The target is the ribonuclease VapC from Streptosporangiaceae.

Target sequence: MIVIDAGALVKVLVEKGPSADAVRKRLVGESLTAPAHIDVEVLSVLRGLVLSGKLAADQAEAGLGLLEIMPLQRVPLPVYLRRGWQLRGNYSAYDALYLAVAETLSCPLVTSDARISRGNGARCEIEVFA

Starting minibinder sequence: MKDKKIAKAILEAIKLDPSVFSIEEFLEKIAKIDDDENLLIRIVKKYIKEYPKGRSPNNFFLFLVEELLKEEEKQ

Computed backbone of the complex, before any changes:
């Protein structure tokens, strides 16, 4: 079981190259979970990539279609808010909820953001794919 | 086209609850279709060969995404 964040999930859905290949390989044999705000975050990341010219609009649309069918367990946010609040000194609210879910499920967080691994206070393993 | 019907059937099958639906049996039936011009049938046939065991909806999804991205590069 793995918790995945939006940055890593975008790599899975639309990116080519060694970093994206490594994330996909890491997820083989796993069940995937994320806090329910992941869908909005993926939408936001794809929008930013398209507006900055780093991704074609039709590639982003294909990625959203794949997200719609992806075997991914989405968990409701309210039960994680208190733990997310406890982490506020070291992590954004968005990142803190991924950590809270990973802690509760006793499984690693897979992320594309190395800054999360440099924070303090998380009680889960963090695997970075940059 | 027949490609759209097969694609839709595969995509809907991925979402089904594995406790009541065997994605593995479904994909094995798709792999028996003699239509190697169909990209999705080729991908399913390749998946069946490469994963004789350890099949899951997640592993098929990851395989599918990787194969689709490879086909995009050839264009």
């Amino acid at each position: 079981m793995i918790v995945i964040d939006a940055g890593a999930l975008v790599k899975v859905l639309v990116e080519k190259g060694p970093s994206a290949d490594a994330v996909r390989k890491r997820l083989v044999g796993e069940s995937l979970t994320a806090p329910a705000h992941i869908d909005v975050e993926v939408l936001s990341v794809l929008r930013g990539l398209v507006l900055s010219g780093k991704l074609a609009a039709d590639q982003a649309e294909a990625g959203l279609g794949l997200l719609e069918i992806m075997p991914l367990q989405r968990v409701p946010l309210p039960v994680y808010l208190r733990r997310g609040w406890q982490l506020r000194g070291n992590y954004s609210a968005y990142d803190a909820l991924y950590l809270a879910v990973a802690e509760t499920l006793s499984c690693p967080l897979v992320t594309s953001d190395a800054r999360i691994s440099r924070g303090n206070g998380a009680r889960c393993e963090i695997e970075v794919f940059a | 086209m027949k490609d759209k019907k097969i694609a839709k059937a595969i995509l809907e099958a991925i979402k089904l609850d594995p406790s009541v639906f065997s994605i593995e049996e479904f994909l094995e039936k798709i792999a028996k279709i003699d239509d190697d011009e169909n990209l999705l049938i080729r991908i399913v046939k390749k998946y069946i060969k490469e994963y004789p065991k350890g099949r899951s909806p997640n592993n098929f999804f990851l395989f599918l995404v990787e194969e689709l991205l490879k086909e995009e590069e050839k264009q």

Nothing was measured in the laboratory: every structure and outcome described here is a computed prediction.

## Variant 1: Leu11→Arg + Leu62→Thr

In the starting design, the first reference, binder Leu11 in helix 1 lay against target Ile69, while Leu62 in helix 4 rested on target Leu27 and Val28. With both replaced, the variant ranked lower and could not be placed reliably on the target. Putting a charge and a small polar group against hydrophobic surfaces probably cost favorable packing, though either change could have been responsible.

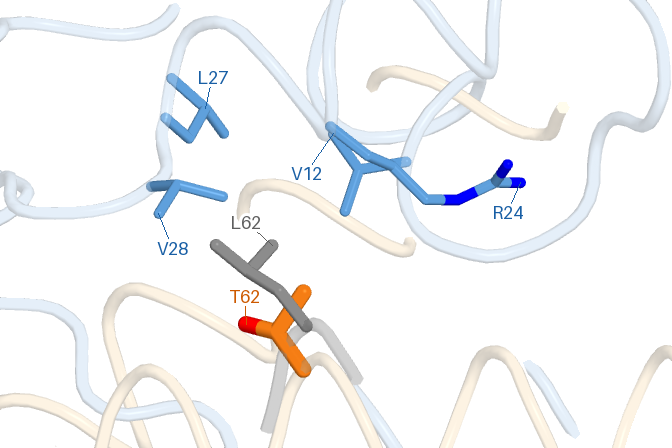
Leu62→Thr laid onto the earlier pose near target Val12, Arg24, Leu27 and Val28, with the old side chain gray, the new one orange and target residues blue. In every panel, a dashed line is a polar contact in that particular model; the description keeps to bonds found in a majority of the models.

## Variant 2: Glu72→Ile

Binder Glu72, late in helix 4, formed a salt bridge with target Lys16 and a hydrogen bond to target Gln59. Predicted binding was weaker with isoleucine, and the binder's position became uncertain. An aliphatic side chain can make neither interaction, which suggests that this site needs a polar group.

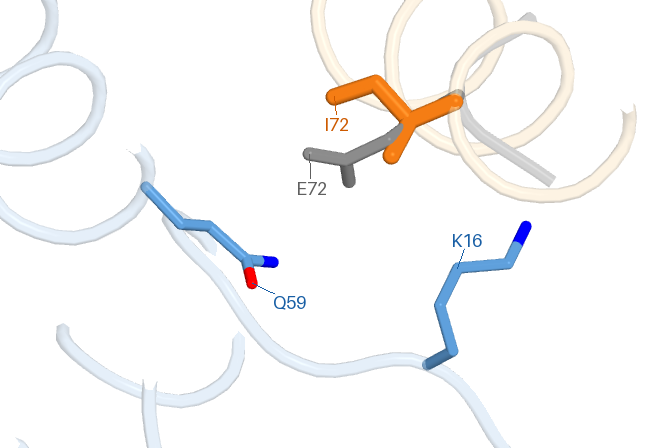
Glu72→Ile with target Lys16 and Gln59.

## Variant 3: Lys15→Val

Lys15, in the binder's first helix, leaned on target Ile69. Exchanging it for valine left the ranking essentially unchanged, and the reference was kept. The valine only grazed target Ile69 and Pro71, so the lysine's contact was probably peripheral.

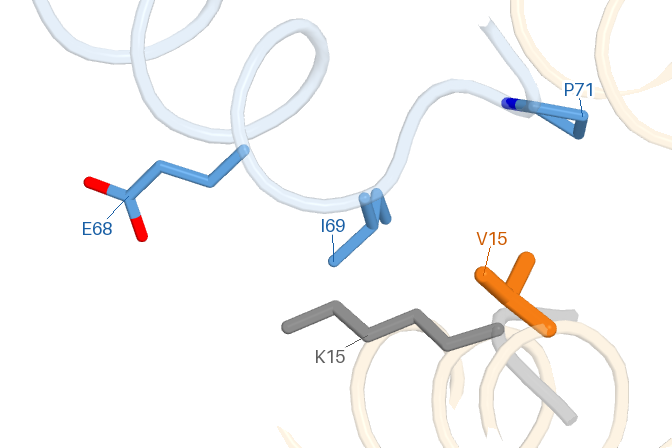
Lys15→Val beside target Glu68, Ile69 and Pro71.

## Variant 4: Leu62→Tyr

This change acted alone on the binder leucine that covered target Leu27 and Val28. The modelled interface deteriorated, leaving no dependable binding mode. Tyrosine may be too bulky and rigid for this spot. Together with the earlier threonine variant, the result is consistent with a preference for a medium-sized aliphatic residue.

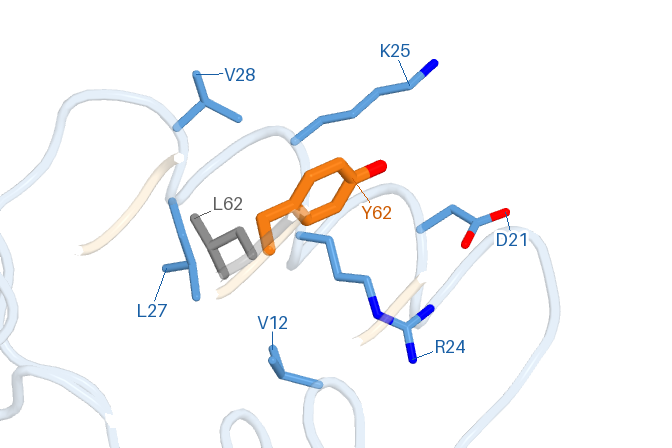
Leu62→Tyr among target Val12, Asp21, Arg24, Lys25, Leu27 and Val28.

## Variant 5: Asn59→Leu

Near the start of helix 4, binder Asn59 hydrogen-bonded to the backbone of Gly29 in a target loop. The leucine variant had lower predicted affinity and no well-defined placement. Leucine is similar in size but has no amide, and it likely left the exposed loop backbone without a suitable partner.

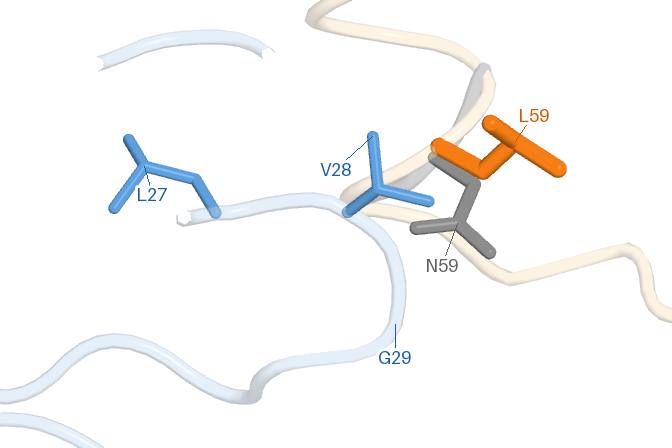
Asn59→Leu next to target Leu27, Val28 and Gly29.

## Variant 6: Ile14→Lys

Binder Ile14 was another helix 1 residue in contact with target Ile69. With lysine here the design ranked higher and became the reference.

Lys14 kept the Ile69 contact, reached target Gly65 and formed a salt bridge with target Glu68. Binder Ile10 also settled against target Ala62, Gly65 and Leu66. Lysine seems suited to this border between hydrophobic and acidic surface, since its methylene groups can cover the isoleucine while its amine meets the carboxylate.

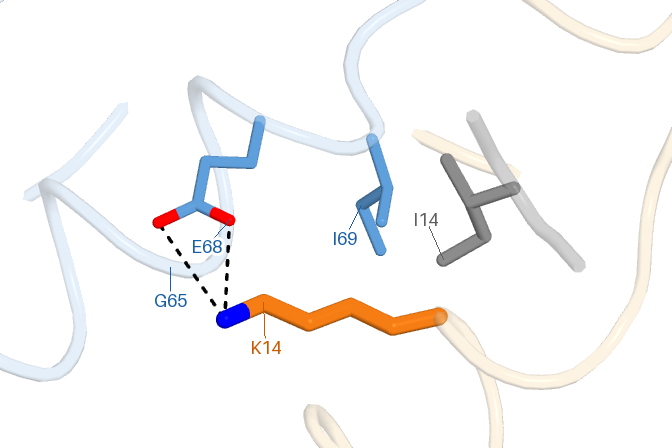
Ile14→Lys with target Gly65, Glu68 and Ile69, the old binder laid onto the new pose.

## Variant 7: Asp17→Leu

Asp17, further along binder helix 1, had no consistent contact with the target. Leucine improved the modelled interface, and the change was carried forward alongside Lys14. The new side chain lay against target Ile69, while binder Lys14 lost touch with target Gly65. The gain plausibly came from burying more of Ile69, although removing a negative charge from the neighborhood of target Glu68 may also have helped.

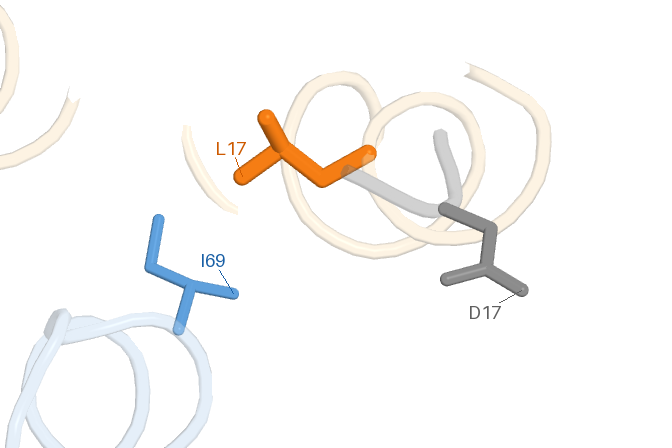
Asp17→Leu beside target Ile69.

## Variant 8: Asn59→Asp

Here the binder amide that bonded to the backbone of target Gly29 became a carboxylate of nearly the same shape. Predicted binding was much weaker. Asp59 still made a hydrogen bond to that backbone, so the contacts do not explain the drop. One possibility is the cost of shielding a charge from water near backbone carbonyls. Given the leucine result too, the position appears to favor a polar but neutral group.

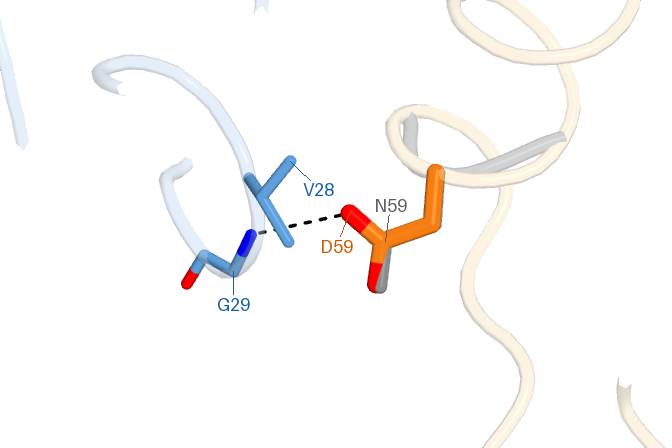
Asn59→Asp with target Val28 and Gly29.

## Variant 9: Phe61→Asp

From helix 4, binder Phe61 reached into a hydrophobic patch formed by target Leu13, Leu66, Ile69, Met70 and Pro71. The aspartate variant ranked far lower, and its position on the target was unresolved. The ring was probably a central anchor, and a short charged side chain could neither fill its space nor be buried cheaply.

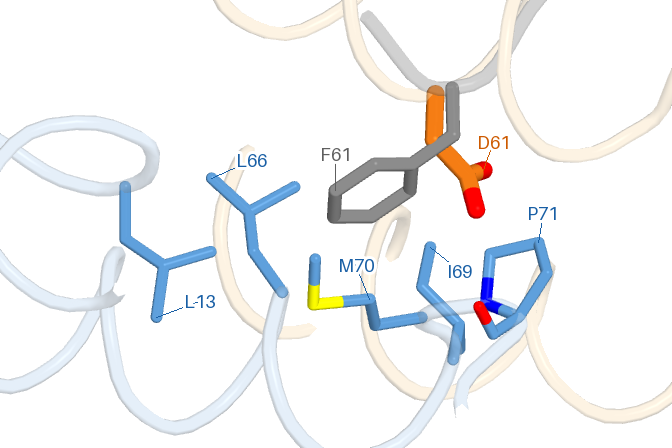
Phe61→Asp laid onto the earlier pose, with target Leu13, Leu66, Ile69, Met70 and Pro71.

## Variant 10: Leu68→Val

Binder Leu68, in helix 4, only brushed target Leu66. Shortening it to valine lowered predicted affinity sharply.

Val68 made no lasting target contact, and binder Leu64 now met target Leu66. Further away, the hydrogen bonds from binder Asn58 and Asn59 to the backbone of target Leu27 and Gly29, respectively, disappeared. Valine is β-branched and less comfortable in a helix, so it may have altered how helix 4 sat and displaced its far end.

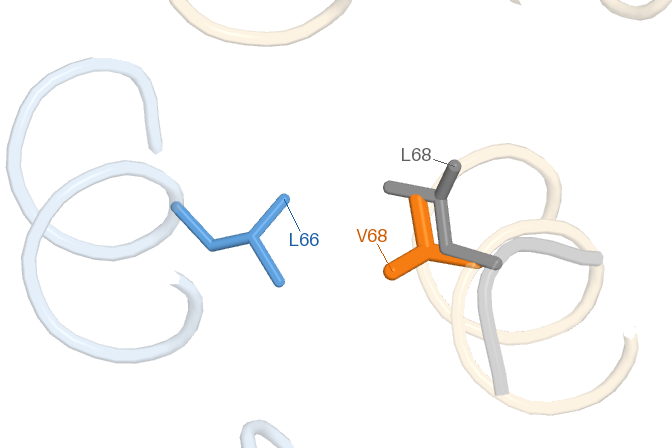
Leu68→Val near target Leu66.

## Variant 11: Leu69→Asp

The neighboring binder residue, Leu69, nestled against target Val14 and Lys16. With aspartate the modelled interface deteriorated badly, and no trustworthy arrangement of the complex emerged. A nearby lysine might seem to invite an acid, but the leucine presumably used that lysine's hydrocarbon stem, together with the valine, as a nonpolar surface.

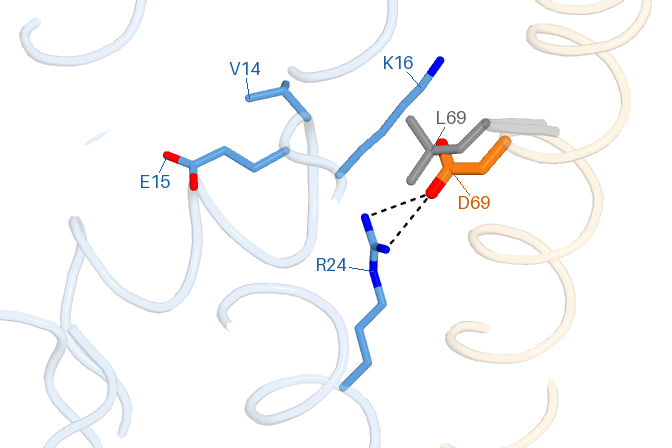
Leu69→Asp with target Val14, Glu15, Lys16 and Arg24.

## Variant 12: Glu66→Lys

In the reference, Glu66 of binder helix 4 lay along target Arg24 and formed a salt bridge with it. Reversing the charge made predicted binding far weaker. Lys66 lost the arginine and made only glancing contact with target Asp21. Most likely an attraction had become a repulsion, for which the nearby aspartate offered little compensation.

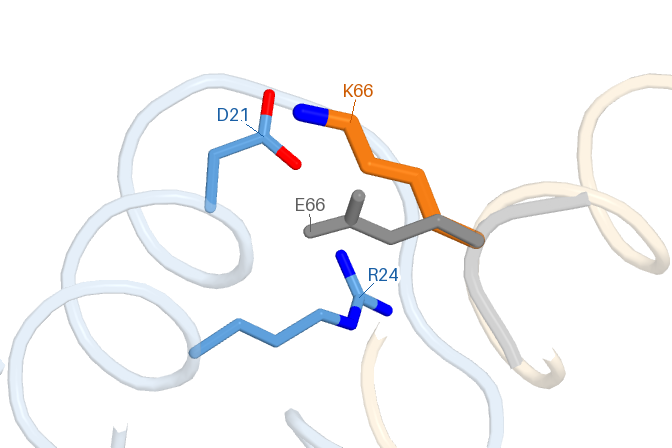
Glu66→Lys with target Asp21 and Arg24.

## Variant 13: Lys2→Arg + Lys14→Tyr

Binder Lys2, in the N-terminal loop, skimmed target Asp58, while Lys14 paired with target Glu68 and covered Ile69. The double variant ranked well below the reference.

Arg2 found no stable partner, and Tyr14 rested on target Ile69 and Pro71. Binder Lys15 took over the Glu68 salt bridge and also touched Ile69, but binder Ile10 came away from target Ala62, Gly65 and Leu66. This suggests that helix 1 shifted unfavorably. Tyrosine is the likelier cause, although the two changes were not separated.

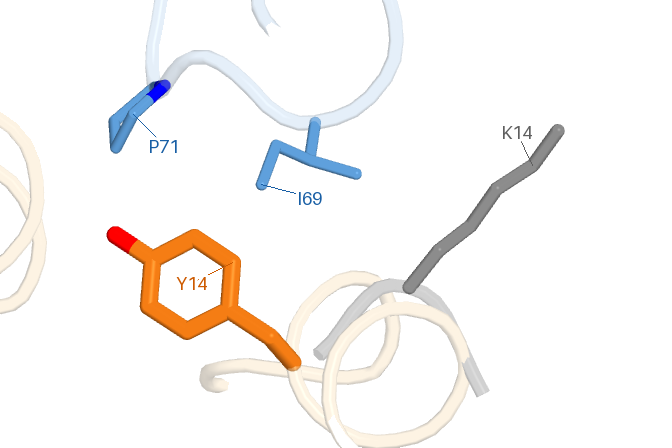
Lys14→Tyr with target Ile69 and Pro71, the old binder laid onto the new pose.

## Variant 14: Pro57→Ala

At the start of helix 4, binder Pro57 sat against target Pro71. Predicted affinity was higher with alanine, and this variant became the reference. Ala57 touched the same proline, so the contacts offer no clear explanation. A smaller, less constrained residue may have let the adjoining asparagines and Phe61 of the binder settle more comfortably.

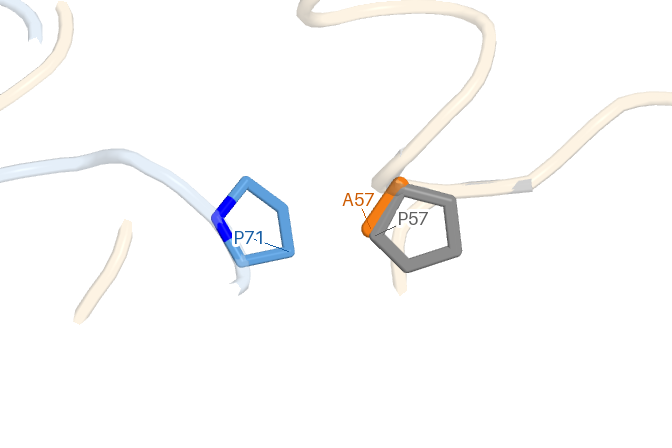
Pro57→Ala against target Pro71.

## Variant 15: Lys2→Ser + Glu72→Tyr

By now binder Lys2 had no persistent target contact, while Glu72 formed a salt bridge with target Lys16 and both touched and hydrogen-bonded to target Gln59. Predicted binding was stronger with the pair of changes, and both were kept.

Ser2 stayed clear of the target. Tyr72 gave up the salt bridge, lay against Gln59 and hydrogen-bonded to target Asp58. The salt bridge between binder Glu66 and target Arg24, which came and went between models, was present again. Unlike isoleucine, tyrosine combines a packing surface with a polar tip, so position 72 may need hydrogen bonding more than charge. A contribution from Ser2 cannot be excluded.

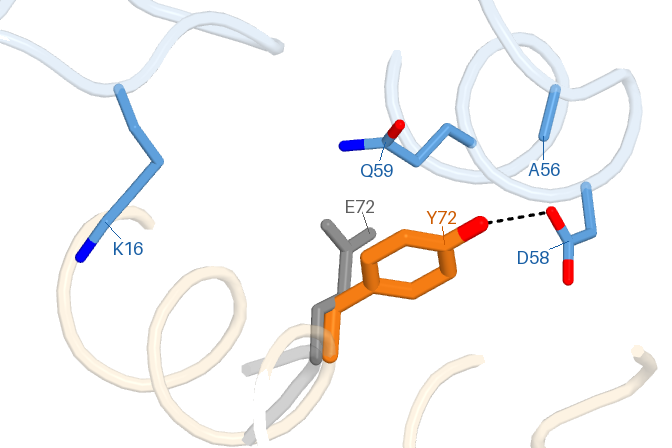
Glu72→Tyr with target Lys16, Ala56, Asp58 and Gln59.

## Variant 16: Phe60→Leu

Binder Phe60, in helix 4, made no regular contact with the target. The leucine variant ranked lower and was not kept. Leu60 did not engage the target either, so any effect was probably indirect, perhaps through the packing that supports helix 4 within the binder.

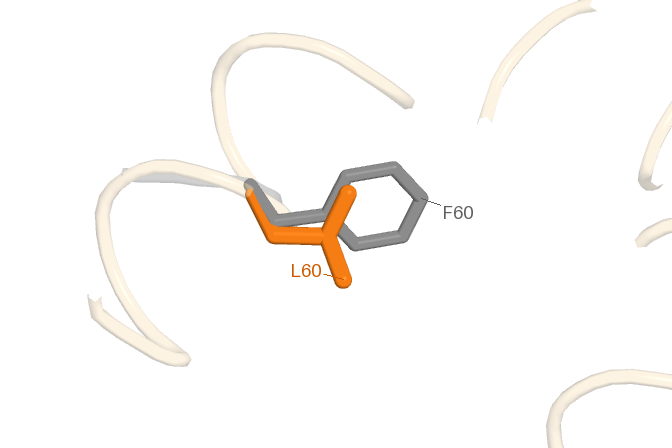
Phe60→Leu, with no target residue close enough to be drawn.

## The final design

The best design was variant 15, carrying Lys2→Ser + Ile14→Lys + Asp17→Leu + Pro57→Ala + Glu72→Tyr. It ranked far higher than the starting design, and its interface was predicted with confidence.

Final sequence: MSDKKIAKAILEAKKLLPSVFSIEEFLEKIAKIDDDENLLIRIVKKYIKEYPKGRSANNFFLFLVEELLKEYEKQ

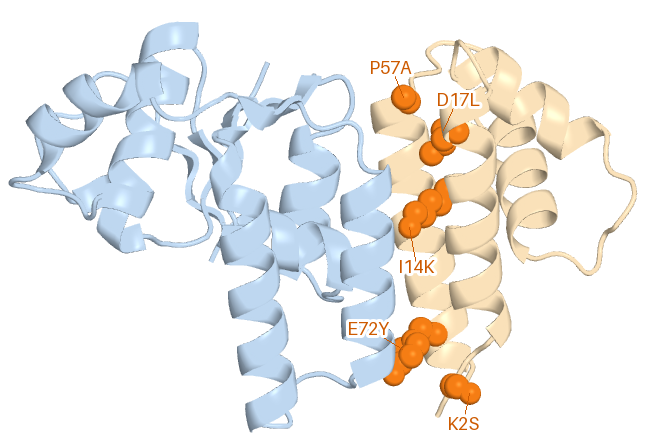
The final complex, with the target pale blue, the binder pale orange and the side chains that differ from the start shown as orange spheres.

## What the predictions favor against this target

The predictions favored a hydrophobic stripe along binder helix 4: Phe61 in the patch around target Leu13, Leu66 and Met70, Leu62 on target Leu27 and Val28, and Leu69 on target Val14 and Lys16. Binder Val65 completed the stripe, though it was never varied.

Polar groups bordered this stripe. Binder Asn58, also unvaried, and Asn59 bonded to the target backbone from Leu27 to Glu30, and position 59 did best with a neutral amide. The models also preferred an acid at binder position 66, facing target Arg24, and a hydrogen-bonding side chain at 72, near target Asp58 and Gln59. Binder Glu73 paired with target Lys16 in the final model, and alanine outranked proline at binder position 57.

On helix 1, the favored arrangement had Lys14 reaching across target Ile69 to Glu68, Leu17 adding cover to Ile69, and Ile10 resting on the same target helix.

The predictions argued against acids at binder positions 59, 61 and 69, a positive charge at 66, tyrosine at 62 and possibly 14, and purely aliphatic residues at 59 and 72. They also favored leaving binder Phe60 and Leu68 intact, since shrinking either weakened predicted binding despite their having little or no contact with the target.